# A nanobody against a bacterial methyltransferase domain

The starting design was a nanobody that sat with all three of its CDR loops against the strands and loops of a bacterial methyltransferase type 11 domain-containing protein. The structures and effects on binding described here are a prediction model's best guesses, and none was measured.

Target sequence: MREAIVDYVKWALEHFSYEEPILDTCAGWEPNYYQPLFPGKRYIKQDMQEFDPPCIDILCDITDMKPVSDKSIGLVLNLESLEHIPYPQKAIDEIYRVLKPEGLLILTTVMHFKIHHAPKDYWRFTPEGIELLLRRFKILDCSLEGDLKRPKGIWVIAQKTSQPEEWGKLPVLRVVKSDDRFSEKMKRRMKRIIPKKNKK

Starting nanobody: DVQLVESGGGLVQAGGSLGLSCAASGTIFKVIDAGWYRQAPGKQREMVATSDSSGSIHYADSAKGRFTISRDNAKNTVYLQMNSLKPEDTAVYYCNYFIIGRDGSFEDYWGQGTQVTVSS

A model of the two together, with the target as the first chain:
Amino acid sequence: MREAIVDYVKWALEHFSYEEPILDTCAGWEPNYYQPLFPGKRYIKQDMQEFDPPCIDILCDITDMKPVSDKSIGLVLNLESLEHIPYPQKAIDEIYRVLKPEGLLILTTVMHFKIHHAPKDYWRFTPEGIELLLRRFKILDCSLEGDLKRPKGIWVIAQKTSQPEEWGKLPVLRVVKSDDRFSEKMKRRMKRIIPKKNKK
Amino acid sequence: DVQLVESGGGLVQAGGSLGLSCAASGTIFKVIDAGWYRQAPGKQREMVATSDSSGSIHYADSAKGRFTISRDNAKNTVYLQMNSLKPEDTAVYYCNYFIIGRDGSFEDYWGQGTQVTVSS
């Protein structure tokens, strides 16, 4: 798991208020690096599939979260998942539905990133694409990982507010540091996995 | 209509052990979290141990190393094994279940409590 995403979530928790429970959407397989940031909090994991050993609380499609009632969640996490969701606007609409008034969304996705299948890789979003998806939210932060023109990731904090005049507007974009340690570790692994050509 | 029944309390000498259990019954769709809390006379209710959705377990400092929480999800039952009991552990112990209902609402349910008394 990328350390930079964990750091972004930590930063968000230091700067923005949220309520319980937390819904970790598309939570994936263990280990979960995000739940330790919420010690003693009501933390619920959603995914459309179960894993071995079992670790998912709510099995459902994020585009149709029938087991979760309207206005029941204080904070939604959707981390490194949106590009794998075939109907991202439906997912965002469901996130909006389940959030309490003034509820918070922390969302991260990739832009300038290699194609990867997990299990499918459908989308790359620009900041304006994210703005459009979040048109019913107040966007509190939009961070570009590494580069203004070719960000590796786009990281967003958004809030379900009752003030429509504030909705759907990107704030001043921030360029934030990429996870160089994780990136360096991946570069070294690639060299080891593809040995024969330049490995002496 | 979820009901929680604690059992296993009683009187024990300091240094002794007790096992508590809490069975949930009623119309339960799914239990997300389970935990134990206690309230001594004149004090506020405090967390003792919780088992959250990831299987992570959290203990109060006063319980670490002496108490062990476990769950049997098939029976909707949570247990608290208390060893090396001290007079300071004297309290009414409550179980708590954090539950999702069939209507998708999240609710906290509390038992009526079981008395634990540790004599010196």

Residues are numbered sequentially along each chain, not by an antibody scheme. In CDR1, Lys30 and Ile32 rested against the target's Asp57. In CDR2, Asp52 and Ser53 hydrogen-bonded to the target's Gln35 and Asp57, respectively.

CDR3 reached furthest across the surface. Its Phe98, Ile100 and Phe106 covered a patch that included the target's Ile44, Ile58, Val68 and Ile73, while Gly104 hydrogen-bonded through its backbone to the target's Ser69. The nanobody's Asn96 formed a hydrogen bond, and Asp108 a salt bridge, with the target's Arg42.

## Around the target's Arg42

The first variant changed aspartate 33 to arginine in CDR1, and computed binding went up. Aspartate had only grazed the target's Arg42, whereas the longer arginine hydrogen-bonded to the backbone of the target's Lys41. The nanobody's Tyr37 and Met47 also engaged the target's Gly40, and its Ser56 bonded to the target's Glu30, although Asn96 lost its bond. Arginine probably suited this loop because it can reach backbone carbonyls and donate hydrogen bonds to them. This variant became the current lead.

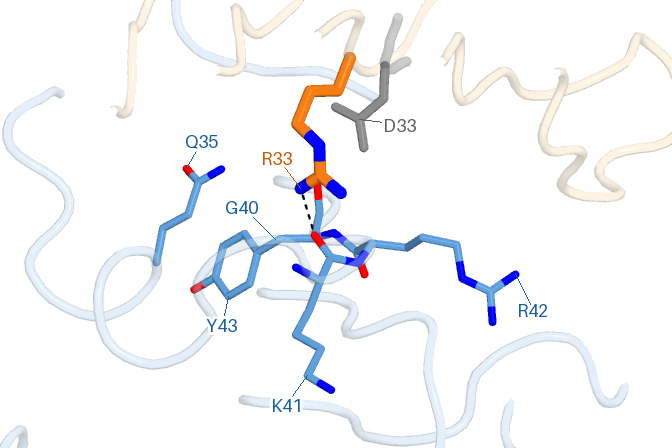
Aspartate 33 to arginine, with the old side chain in gray, the new one in orange and the target's Gln35 and Gly40 to Tyr43 in blue. Only one of the repeated predictions is pictured each time, with dashes for its possible hydrogen bonds; a bond that most other predictions lack is treated as absent in the text.

Changing arginine 33 to serine, together with phenylalanine 98 to alanine and aspartate 108 to glutamate in CDR3, left computed binding about level. Serine lost the backbone bond, and alanine touched the target's Arg42 but no longer its Pro21 or Ile44. Glutamate preserved the salt bridge. The nanobody shifted, bringing Lys30 into a salt bridge with the target's Asp57 and Ile32 against the target's Ile44, which may have offset the losses. The lead stayed as it was.

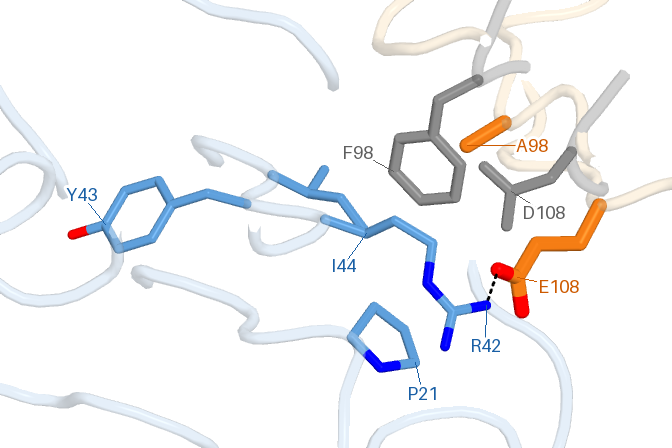
Phenylalanine 98 to alanine and aspartate 108 to glutamate, beside the target's Pro21, Arg42, Tyr43 and Ile44.

## The loops facing Asp57, Glu30 and Ser69 of the target

A variant combining isoleucine 32 to arginine, aspartate 103 to glycine and serine 105 to tryptophan was expected to be a much weaker binder. The model could not place it reliably. Ile32 had lain against the target's Asp57, while the other two residues, both in CDR3, had only brushed the target's Ser69. Added bulk or a looser loop could have been responsible, but no single substitution could be blamed.

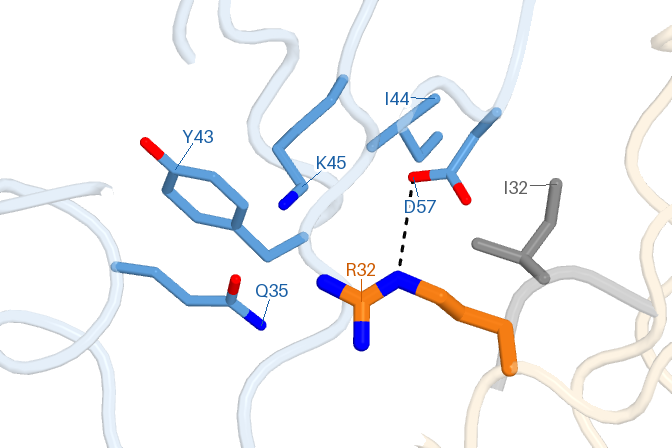
Isoleucine 32 to arginine, with the target's Gln35, Tyr43, Ile44, Lys45 and Asp57.

Substituting serine 56 to asparagine in CDR2 made little difference to computed binding. The hydrogen bond to the target's Glu30 disappeared, and asparagine made only glancing contact with the target's Lys45. That bond apparently contributed little, and the current lead kept its serine.

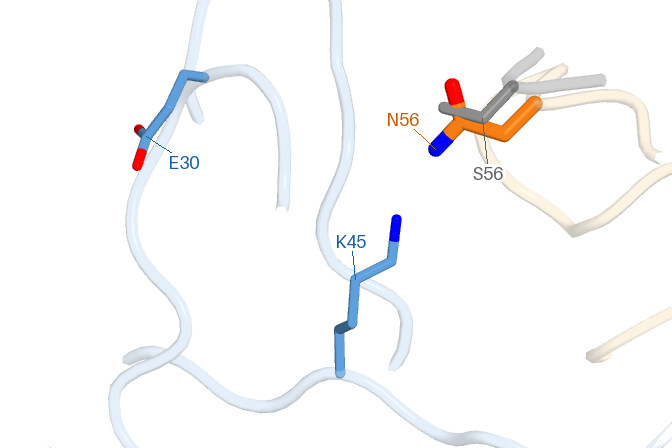
Serine 56 to asparagine, near the target's Glu30 and Lys45.

The CDR3 substitution of glycine 104 to phenylalanine was predicted to destabilize the complex. The new ring lay against the target's Pro67, but the backbone bonds to the target's Ser69 were gone, and the nanobody's Phe106 lost touch with the target's Pro21 and Val68. Having no side chain, glycine probably allowed a close approach that the ring prevented.

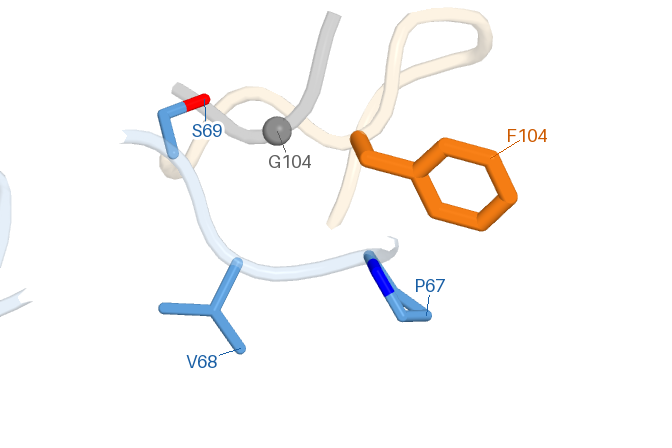
Glycine 104 to phenylalanine, alongside the target's Pro67, Val68 and Ser69.

## The charged positions beside the target's Arg42

With aspartate 108 to tyrosine, computed binding went down sharply. Aspartate had paired with the target's Arg42, and the variant had no dependable bound arrangement. A large neutral ring cannot form a salt bridge, which may explain the drop.

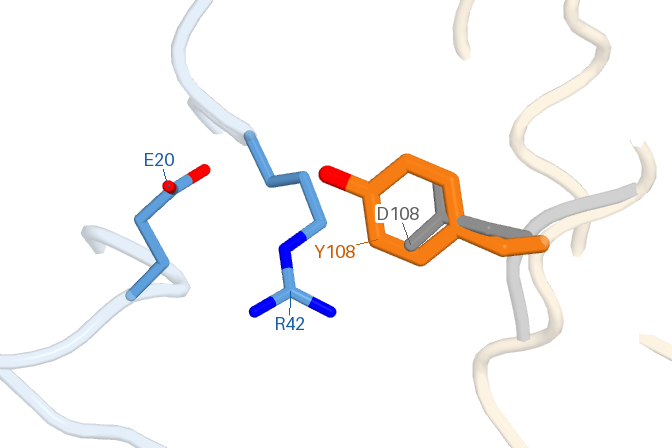
Aspartate 108 to tyrosine, with the variant laid onto the earlier design's pose near the target's Glu20 and Arg42.

Changing arginine 33 to glutamate gave a design expected to bind far more weakly. Glutamate did form a salt bridge with the target's Arg42, but the bond to the target's Lys41 backbone was lost, as was the one from the nanobody's Tyr37 to the target's Gly40. Aspartate had also fared worse than arginine here, so acids seemed poorly suited to this spot, perhaps because they cannot donate hydrogen bonds to carbonyls.

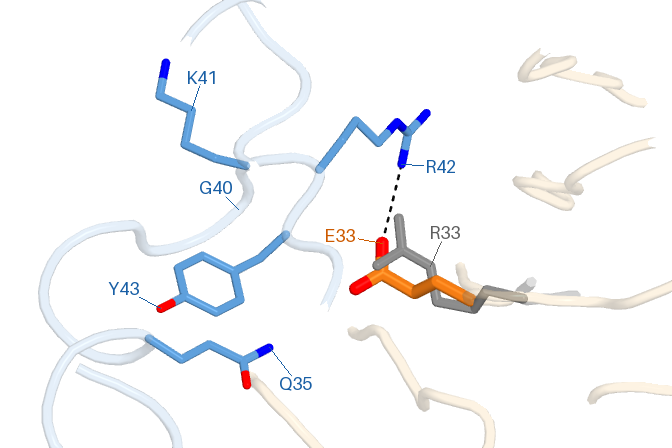
Arginine 33 to glutamate, facing the target's Gln35 and Gly40 to Tyr43.

Aspartate 108 to glycine was predicted to destabilize the complex severely. It removed the partner of the target's Arg42, and the model found no convincing placement. Since both a large and a tiny neutral residue had fared badly, while glutamate was tolerated in a combination, charge probably mattered more than size.

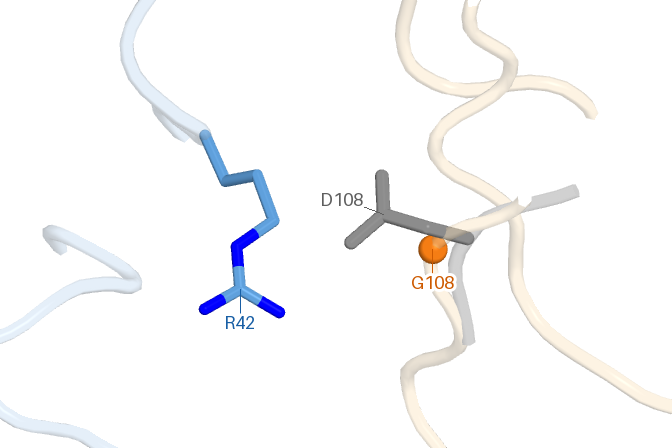
Aspartate 108 to glycine, next to the target's Arg42.

## CDR3 over the hydrophobic patch

Phenylalanine 98 to asparagine, isoleucine 100 to phenylalanine and glycine 104 to isoleucine together sent computed binding steeply down. How this variant would sit was unclear. It made a residue polar where it had covered the target's Pro21, Arg42 and Ile44, enlarged one near the target's Ile58, and added a side chain beside the target's Ser69. The earlier result at position 104 made that substitution a suspect, without clearing the others.

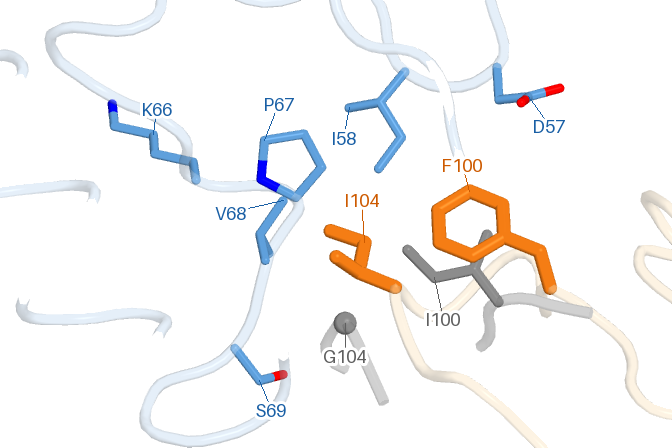
Glycine 104 to isoleucine and isoleucine 100 to phenylalanine, with the target's Asp57, Ile58 and Lys66 to Ser69.

Another variant carried serine 54 to asparagine, serine 105 to asparagine and phenylalanine 106 to leucine, and it was expected to be a far weaker binder. No trustworthy complex emerged. Ser54, in CDR2, had touched the target's Cys55, while Phe106 had spanned the target's Pro21, Ile44, Ile58, Val68, Ser72 and Ile73. Leucine may have been too small for that patch, though its effect was not isolated.

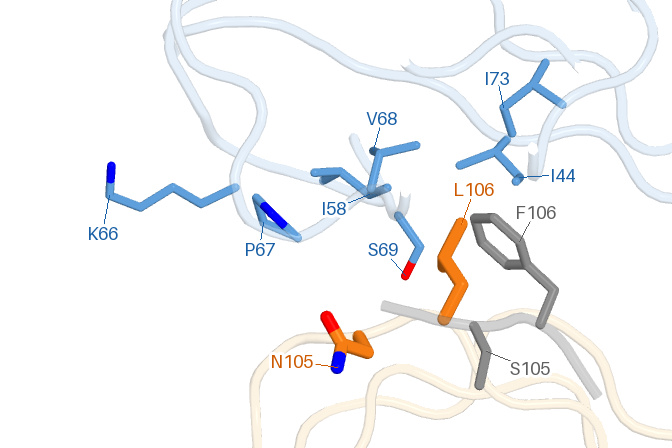
Phenylalanine 106 to leucine and serine 105 to asparagine, among the target's Ile44, Ile58, Lys66 to Ser69 and Ile73.

Computed binding also fell a long way with lysine 30 to glutamate, serine 53 to asparagine and phenylalanine 106 to tryptophan. Again the model could not settle on a position. Lys30 and Ser53 had both hydrogen-bonded to the target's Asp57, which glutamate might repel, and tryptophan might have crowded the hydrophobic patch.

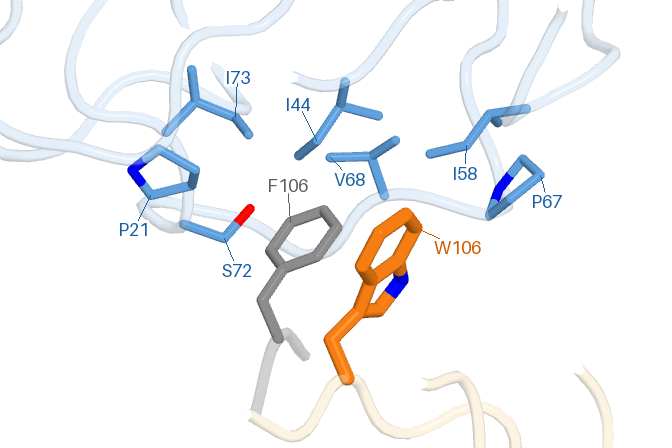
Phenylalanine 106 to tryptophan, with the variant laid onto the earlier design's pose by the target's Pro21, Ile44, Ile58, Pro67, Val68, Ser72 and Ile73.

## CDR2 and the rim of the patch

Serine 53 to lysine and histidine 58 to tyrosine in CDR2, along with glycine 101 to leucine in CDR3, were predicted to stabilize the complex. Where serine had bonded to the target's Asp57, lysine formed a salt bridge with the target's Glu50, lay along its Ile56 and bonded to that residue's backbone. Histidine had touched the target's Gln35, whereas tyrosine covered its Pro39 and Gly40. Position 101 made no lasting contact before or after.

The nanobody's Arg33 now bonded to the backbone of the target's Gly40, while Lys30, Tyr37 and Ser56 lost hydrogen bonds. Lysine's reach and charge and tyrosine's broad ring were plausible contributors, but their shares could not be separated. All three substitutions joined Arg33 in the current lead.

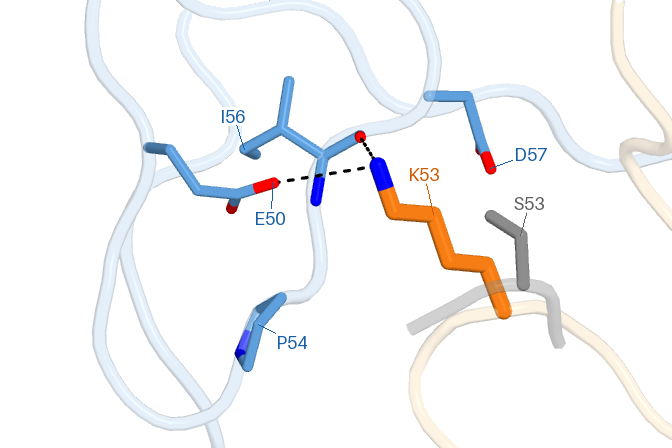
Serine 53 to lysine, with the target's Glu50, Pro54, Ile56 and Asp57.

Isoleucine 100 to phenylalanine, on its own, left computed binding essentially unchanged. The ring kept the contact with the target's Ile58 and added its Pro67, but other contacts slipped, including that of the nanobody's Phe106 with the target's Val68. Gains and losses seemed to cancel, and isoleucine stayed.

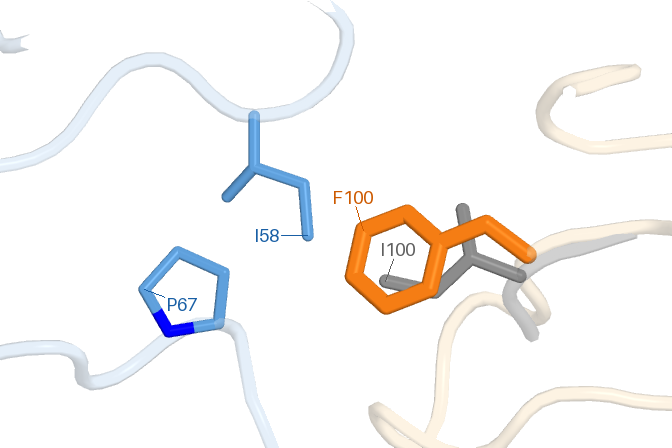
Isoleucine 100 to phenylalanine, by the target's Ile58 and Pro67.

The combination of lysine 30 to tyrosine, lysine 53 to leucine and aspartate 103 to serine was expected to bind much more weakly, and its placement was uncertain. Lys30 and Asp103 had made only faint contact in the current lead. Suspicion therefore fell on position 53, where leucine could supply neither the salt bridge to the target's Glu50 nor lysine's side-chain hydrogen bonding.

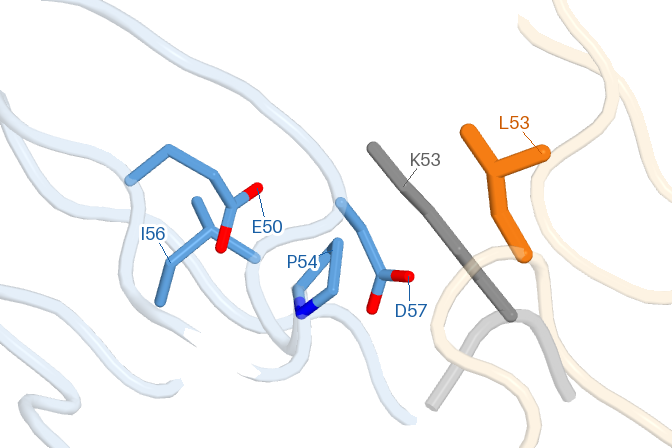
Lysine 53 to leucine, near the target's Glu50, Pro54, Ile56 and Asp57.

Glycine 104 to isoleucine, made alone, was predicted to destabilize the complex greatly. The backbone bonds to the target's Ser69 vanished, and isoleucine merely skimmed that residue and the target's Pro67. Like phenylalanine, it probably kept the two backbones apart.

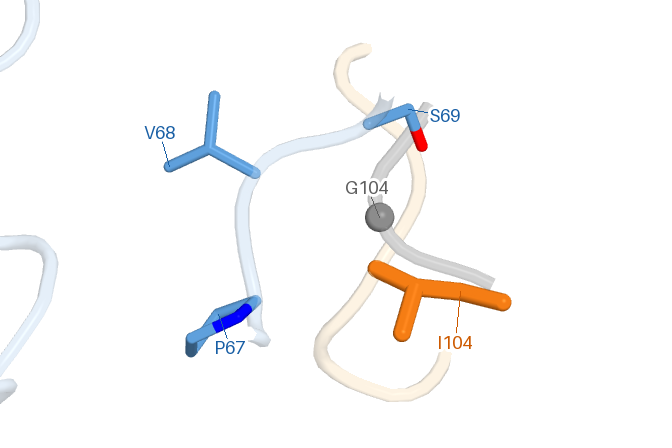
Glycine 104 to isoleucine, beside the target's Pro67, Val68 and Ser69.

## What this target wants from a binder

The best design carried Arg33, Lys53, Tyr58 and Leu101. It had a confidently modelled interface and was expected to be a much stronger binder than the starting nanobody.

Final nanobody: DVQLVESGGGLVQAGGSLGLSCAASGTIFKVIRAGWYRQAPGKQREMVATSDKSGSIYYADSAKGRFTISRDNAKNTVYLQMNSLKPEDTAVYYCNYFIILRDGSFEDYWGQGTQVTVSS

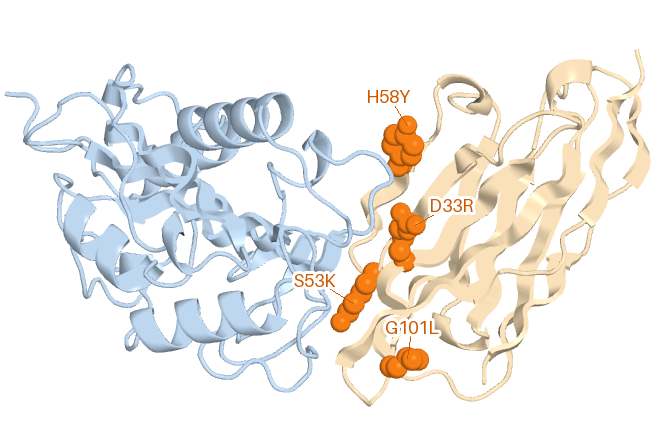
The whole final complex, with the target in pale blue, the nanobody in pale orange and the side chains that differ from the start as orange spheres.

The predictions most clearly favored three features of the nanobody: glycine at 104 for backbone bonds to the target's Ser69, an acid at 108 for the target's Arg42, and arginine at 33 for the backbone around the target's Gly40 and Lys41. Arginine was preferred there even with the like charge of the target's Arg42 nearby.

On evidence from combined substitutions only, they also favored lysine at 53 toward the target's Glu50, tyrosine at 58 over its Pro39 and Gly40, and keeping Phe106 on its hydrophobic patch. Positions 56 and 100 accepted similar side chains, and 98 tolerated alanine in one combination. The predictions argued against bulk at 104, a neutral residue at 108 and an acid at 33, even one that formed a salt bridge.